A tyrosine sits on one of the target's strands, flanked in sequence by cysteines and offering its aromatic ring to a site rich in acidic side chains. The target is a DUF3244 domain-containing protein from Prevotella, possibly just one domain of it, and the binder is a 94-residue minibinder.

Target sequence: MEKKPQVSISVDKNGVATFKFTDLEANCIVNEFRPSVKTNDGEIAIVLIPYTPDPTMEADCYCRYDVSFKLSNVPSGKYCMKIYESDYYGKYDTTHPSYEGLVLFAPNKTFEFDL

Starting binder: VEVRRYQPYEGPASYLIGKAISVIRRIKSVLRKLKKNPGDPELQAELARYIKEYRELRKELLKYGESRVLRHIERHLRRLFYLYYGFDYDFEKQ

Here is the predicted structure of the unmutated complex.
Amino acid sequence: MEKKPQVSISVDKNGVATFKFTDLEANCIVNEFRPSVKTNDGEIAIVLIPYTPDPTMEADCYCRYDVSFKLSNVPSGKYCMKIYESDYYGKYDTTHPSYEGLVLFAPNKTFEFDL
Amino acid sequence: VEVRRYQPYEGPASYLIGKAISVIRRIKSVLRKLKKNPGDPELQAELARYIKEYRELRKELLKYGESRVLRHIERHLRRLFYLYYGFDYDFEKQ
């Protein structure tokens, strides 16, 4: 059975969202993730960009990572959220997100789903 | 901003994943050589052999349900073909 990464989004009382990714797969040479977030009318697009100092030097293994970050200044409301997992250069297939779904951004709300 | 935890992948197909990564590394090496010598028949034959080997590993990996890791691996491989030749290789079609 494939173990899927999990996503937890918790919005605090001040409207700050904390994104937590559990068991995210990436090559074991990756030492950082650099999220890129774009919001517009009714849509939130998140691109998880794996980082390594030398993307030409991949290891022979894949590892699991826990990644978290905060996002503030997103107006309350319903959004179509898309999450993409890019290559080392930030490129991704816009037609095949790792997640697409409706989310409600509001104080004190929590959302959980699998990638 | 991020919390990292480093743990090797521990699935039933971890051996096959390692082999697939090794084959992809060899494909990258051949692609770099072919960029310098596009018509070299020995390099073309070597590339075809490694692509066949990868397709066989892909079939075995899919039996274990390792679709997310395979998607990551293939995304990297398709990027390599695009960077070196400008085309998007389709490993899923006949």
């Amino acid at each position: 059975m494939e173990k899927k990464p999990q996503v937890s989004i918790s919005v605090d009382k001040n409207g700050v969202a904390t994104f937590k990714f559990t068991d995210l797969e990436a090559n074991c040479i990756v030492n950082e993730f650099r999220p890129s977030v774009k919001t517009n009318d009714g849509e939130i697009a998140i691109v998880l960009i794996p980082y390594t100092p030398d993307p030409t030097m991949e290891a022979d293994c894949y590892c699991r990572y826990d990644v978290s970050f905060k996002l503030s200044n997103v107006p309350s409301g319903k959004y179509c959220m898309k999450i993409y997992e890019s290559d080392y250069y930030g490129k991704y297939d816009t037609t095949h997100p790792s997640y697409e779904g409706l989310v409600l951004f509001a104080p004190n709300k929590t959302f959980e789903f699998d990638l | 901003v991020e919390v990292r935890r480093y743990q090797p992948y521990e699935g039933p197909a971890s051996y096959l994943i390692g082999k697939a990564i090794s084959v992809i590394r060899r494909i990258k090496s051949v692609l770099r050589k072919l960029k310098k010598n596009p018509g070299d028949p020995e390099l073309q034959a070597e590339l075809a052999r490694y692509i066949k080997e990868y397709r066989e590993l892909r079939k075995e990996l899919l039996k274990y349900g390792e679709s997310r890791v395979l998607r990551h691996i293939e995304r990297h491989l398709r990027r390599l073909f695009y960077l070196y030749y400008g085309f998007d290789y389709d490993f899923e079609k006949q």

The structures and binding outcomes here are all predictions, with no affinity measurements behind them.

That tyrosine is the target's Y62, and the starting binder surrounds it with Y9, I21, V69, H72 and I73. Nearby, binder arginines pair with target carboxylates, while the binder's N-terminal stretch runs along a target strand. A script makes each candidate by substitution in the incumbent, the best design so far, and only a winner's substitutions carry forward.

Candidate I21Y is predicted to be a looser binder than the incumbent. The isoleucine, on the first helix, packs against target D60, C61 and Y62, whereas the tyrosine variant cannot be placed with confidence. A bulky ring may not fit this spot.

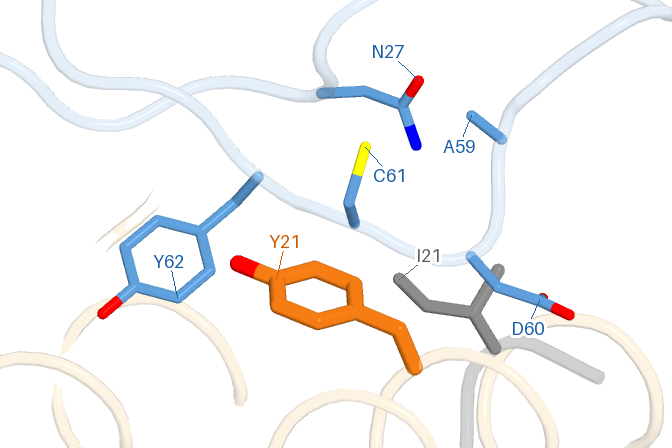
I21Y near target D60, C61 and Y62, with the old side chain gray, the new one orange and target residues blue. The close-ups each come from a single predicted structure, whose polar contacts are dashed; only those that persist from model to model count as bonds in the text.

The R68F/R79Q variant is expected to bind less tightly. Both arginines sit on the third helix, where R68 forms salt bridges with target E25 and E85, and R79 with target D87. Neutral replacements cannot do that, and no reliable pose emerges, though the blame cannot be divided.

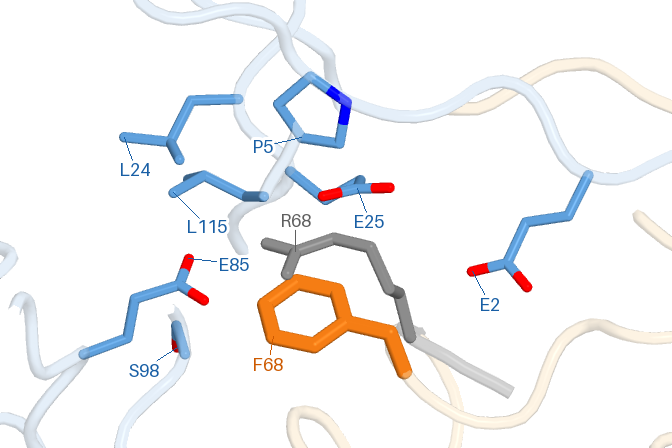
R68F, laid onto the earlier design's pose, near target E2, P5, E25 and E85.

Against the incumbent, R68Y loses on computed binding. Again the pose is uncertain, this time with R79 intact. An aromatic ring seems a poor substitute for a positive charge between the target's glutamates.

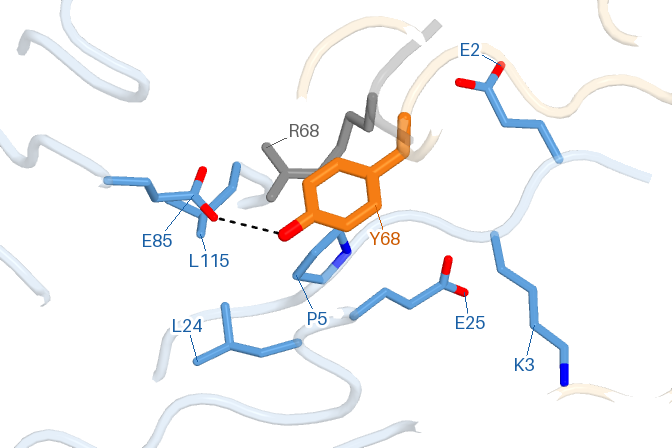
R68Y near target E2, P5, E25 and E85.

V3F/H76M keeps predicted affinity near baseline. In the N-terminal loop, V3 only grazes the target, while F3 lies against target N31, E32, Y65 and V67. On the third helix, M76 firms up a faint contact with target E58. Losses at binder I21 and H72 may offset these gains, and the incumbent stays.

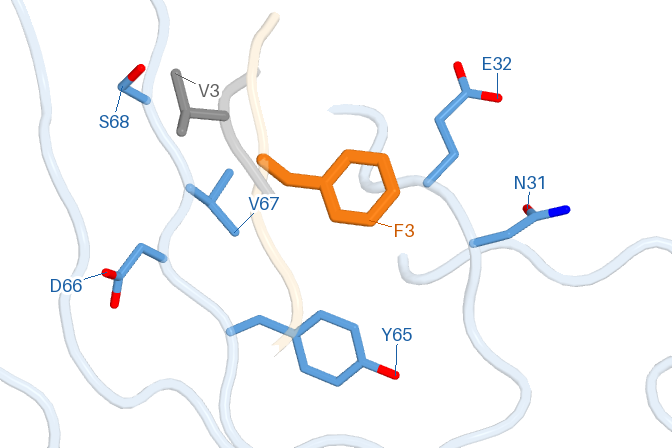
V3F near target N31, E32, Y65 and V67.

With Q7R, modelled binding rises. The glutamine, on the binder's first strand, hardly reaches the target, but arginine forms salt bridges with target D23 and D66. Backbone hydrogen bonds also appear, from binder R7 to target R64 and binder R5 to target D66. The charge pairing plausibly helps seat the strand, and R7 joins the incumbent.

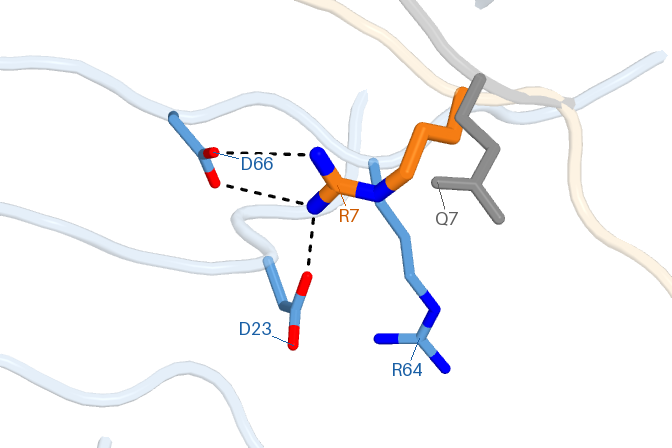
Q7R near target D23, R64 and D66.

The Y6K/V69I variant is predicted to bind more tightly than the incumbent. Lysine keeps the tyrosine's packing against target C63 and Y65 and reaches on to hydrogen-bond with the backbone of target C28. On the third helix, I69 meets target E25 and Y62, as valine does. Either substitution could be responsible, and both carry forward.

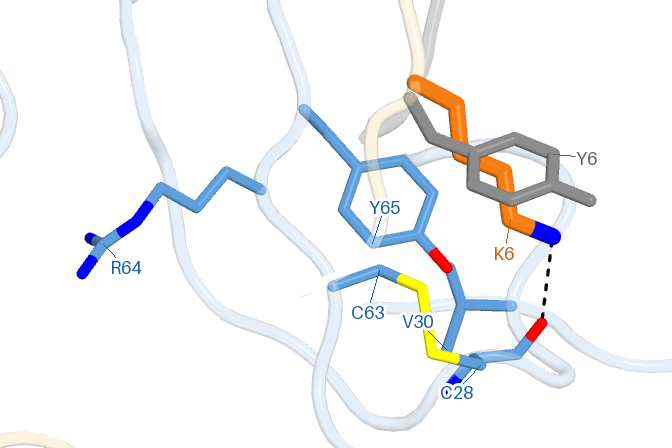
Y6K near target C28, C63 and Y65.

Candidate I17T/I69V is modelled as the looser binder. Position 17, on the first helix, still touches target Y62, and position 69 keeps its partners. Smaller side chains may cover the ring less well, but neither substitution is tested separately.

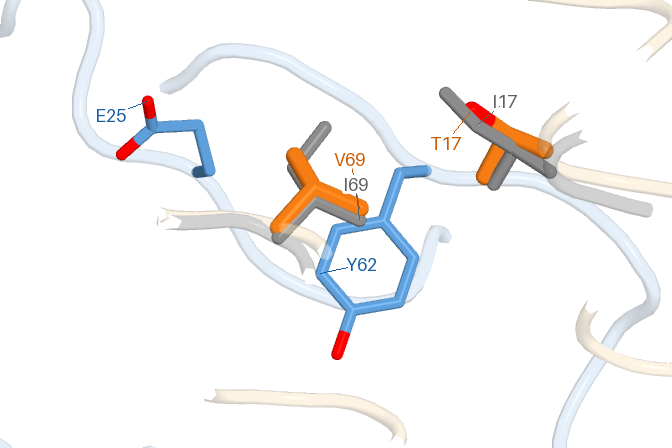
I17T/I69V beside target E25 and Y62.

Taken alone, R25K is expected to tighten binding. Like the arginine, this first-helix lysine hydrogen-bonds to the backbone of target E58 and forms a salt bridge with target D60. It also packs against E58, suggesting that the slimmer side chain settles better on this acidic loop. K25 enters the incumbent.

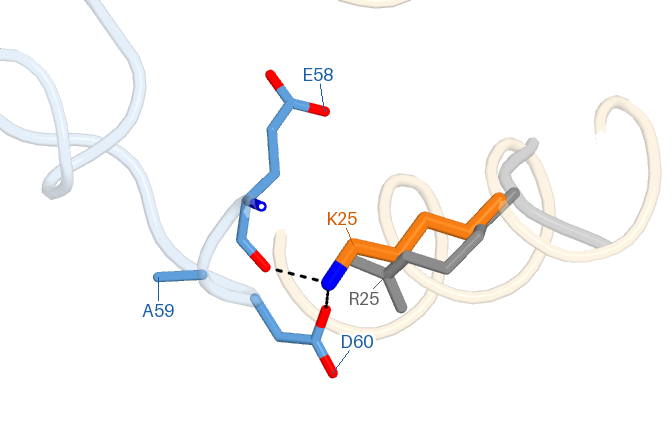
R25K near target E58, A59 and D60.

Against that design, K28R/Y82R is predicted to lose. Binder position 28 trades a glancing contact with target E58 for one with target T56, and position 82 has no lasting contact either way. Binder H76 and R79 shift their packing, but the contacts offer no clear explanation.

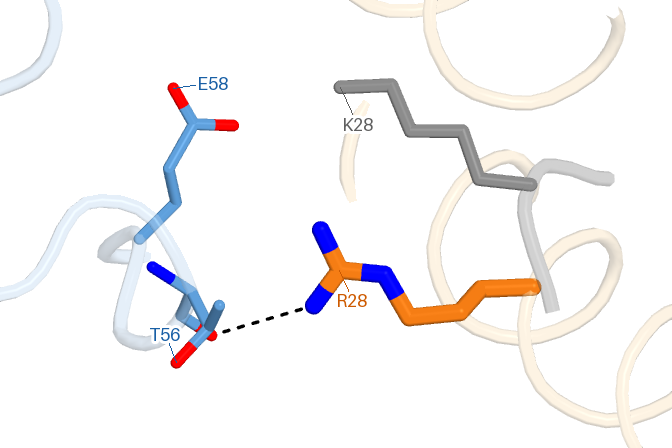
K28R near target T56 and E58.

K6R lowers predicted affinity. Arginine keeps the hydrogen bond to the backbone of target C28 and the contacts with target C63 and Y65, but stops packing against C28. Since the charge is unchanged, lysine's shape appears to matter.

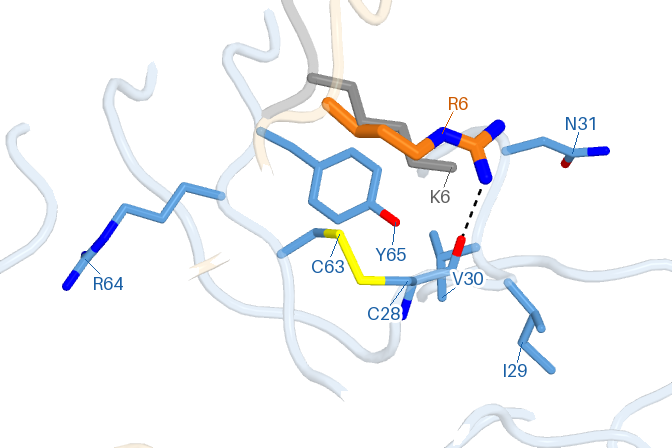
K6R near target C28, C63 and Y65.

With S67P, modelled binding drops. The serine, on the third helix, hydrogen-bonds to target E2, while proline can only rest against it. Binder K28 gains contacts with target T56, but binder I17, K25 and H76 lose packing, so the rigid proline may be shifting the fit more widely.

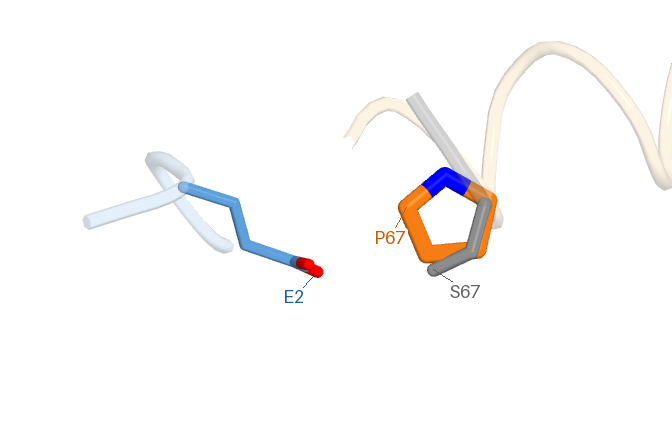
S67P beside target E2.

The H72R variant is predicted to bind far less tightly than the incumbent. Histidine packs against target Y62 and E85. Arginine looks attractive, adding a salt bridge to E85 and hydrogen bonds to the backbone of target E25 and S86. Yet binder R75, H76 and R79 all lose packing, as though the longer side chain displaces the rest of the helix.

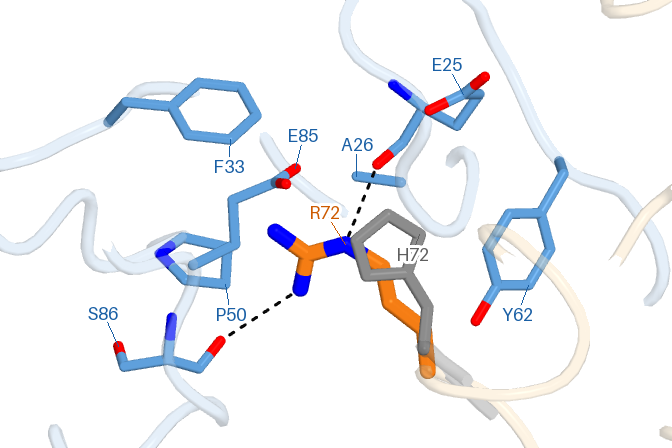
H72R among target E25, Y62, E85 and S86.

Candidate R75Q is computed to be a looser binder. Glutamine preserves this third-helix position's hydrogen bond to the backbone of target E85 but gives up packing on target S86 and D87. Arginine's reach and charge probably suit that acidic loop better.

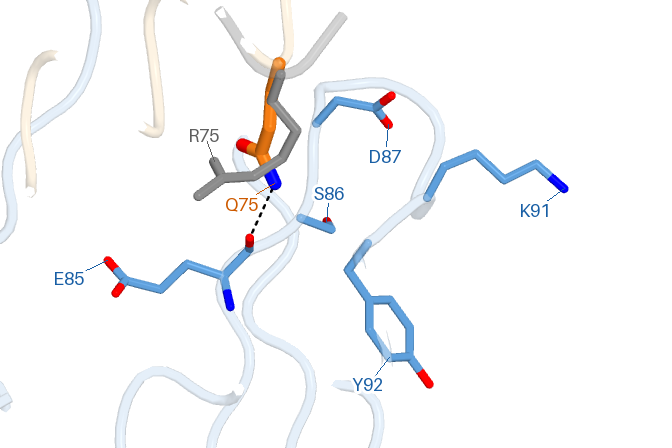
R75Q near target E85, S86 and D87.

The H72R/Y82R variant is expected to bind less tightly. Here R72 only brushes target E25, Y62 and E85, and position 82 still makes no stable contact. Binder R75 and H76 again lose packing, consistent with a disturbed third helix.

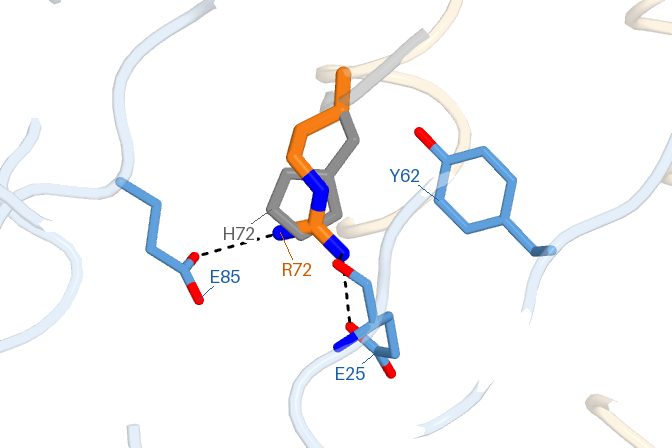
H72R near target E25, Y62 and E85.

Against the incumbent, E2G/S67R wins on predicted binding. Oddly, both positions lose hydrogen bonds: binder position 2 to the backbone of target S68, and binder position 67 to target E2. In exchange, binder V1 gains a backbone hydrogen bond with target F33, and binder Y9 packs against target E25 and C63. Glycine may free the terminus to settle, and the added net positive charge may suit the acidic surface. Both substitutions carry forward.

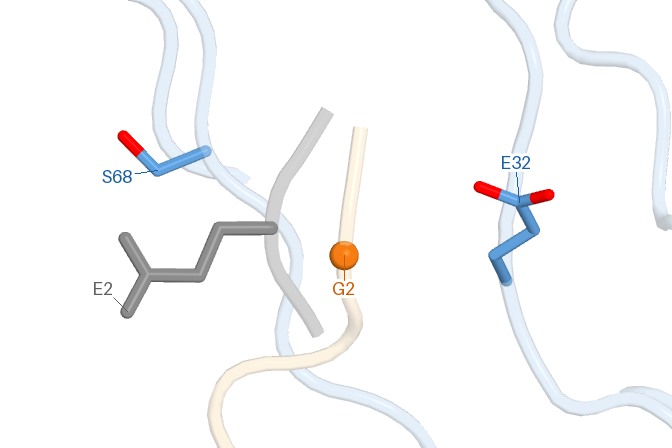
E2G near target E32 and S68.

G2T lowers predicted affinity. Threonine restores the backbone hydrogen bond to target S68, but binder V1 loses its bond to target F33. Glutamate shows the same pattern, which suggests that glycine's flexibility permits the better arrangement.

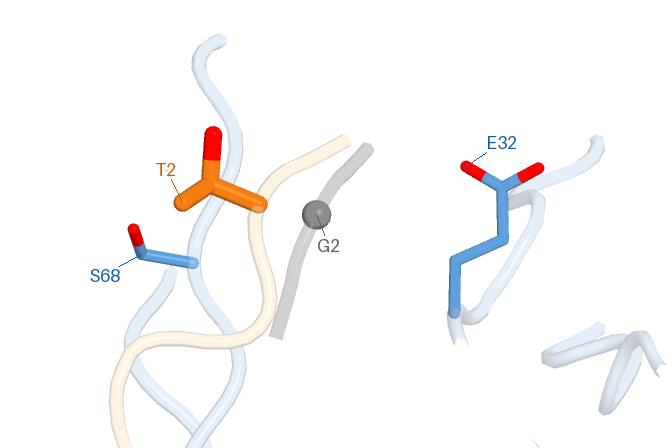
G2T near target E32 and S68.

With K28R/H72R, modelled binding drops sharply. R28 now packs against target T56. R72 replaces histidine's hydrogen bond to target E25 with bonds to the backbone of target E25 and S86, and forms a salt bridge with target E85. However, binder Y9 and R75 lose packing, and binder E66 moves unfavorably close to target E2.

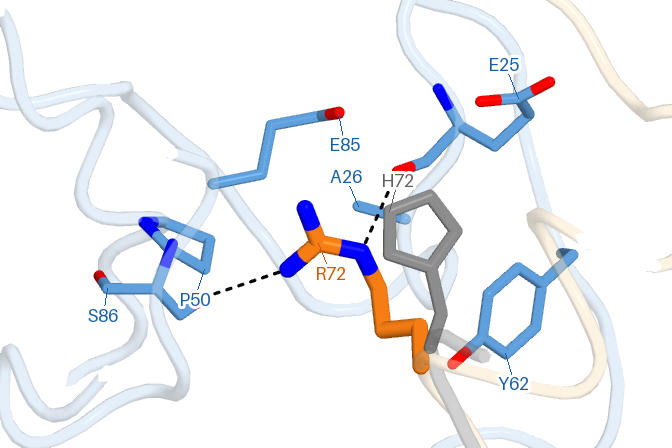
H72R among target E25, A26, Y62, E85 and S86.

The H72R/L77A variant is predicted to bind less tightly than the incumbent. Position 77 has no persistent target contact before or after. R72 forms salt bridges with target E25 and E85 but no longer packs on target Y62, while binder R68 loses its hold on target E2. Every candidate carrying R72 fares worse, apparently because it unsettles neighboring contacts.

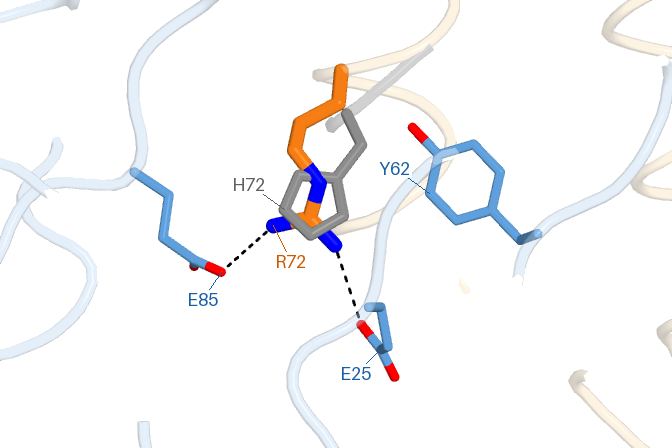
H72R near target E25, Y62 and E85.

The best design overall carries E2G/Y6K/Q7R/R25K/S67R/V69I. It has a confidently modelled interface and is predicted to bind far better than the starting binder.

Final binder: VGVRRKRPYEGPASYLIGKAISVIKRIKSVLRKLKKNPGDPELQAELARYIKEYRELRKELLKYGERRILRHIERHLRRLFYLYYGFDYDFEKQ

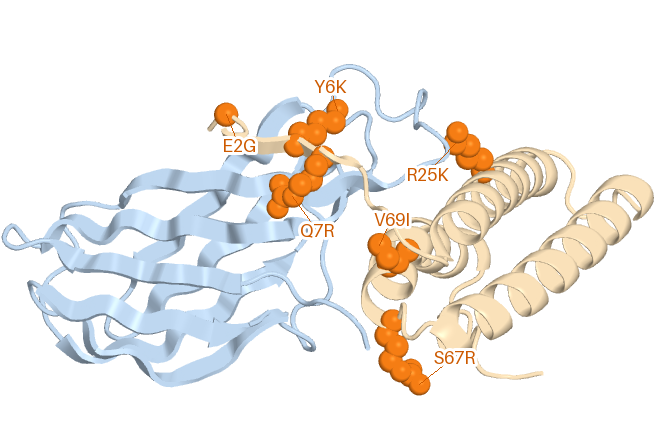
The final complex, with the target pale blue, the binder pale orange and side chains that differ from the start as orange spheres.

The predictions favor a binder that covers target Y62 closely, using isoleucines at 17, 21, 69 and 73 alongside Y9 and a compact histidine at 72. They also favor pairing backbone with the target's strand, supported by flexible glycine at 2, lysine at 6 and an arginine at 7 that reaches target D23 and D66. Around this core, positive side chains meet the target's acids: K25 at target D60, R68 between target E25 and E85, and R75 beside target D87.

The same predictions argue against tyrosine at 21, aromatics at 68, proline at 67, threonine at 2, glutamine at 75, and arginine at 6 or 72. This target appears to reward positive charge where the side chain fits without costing its neighbors their contacts.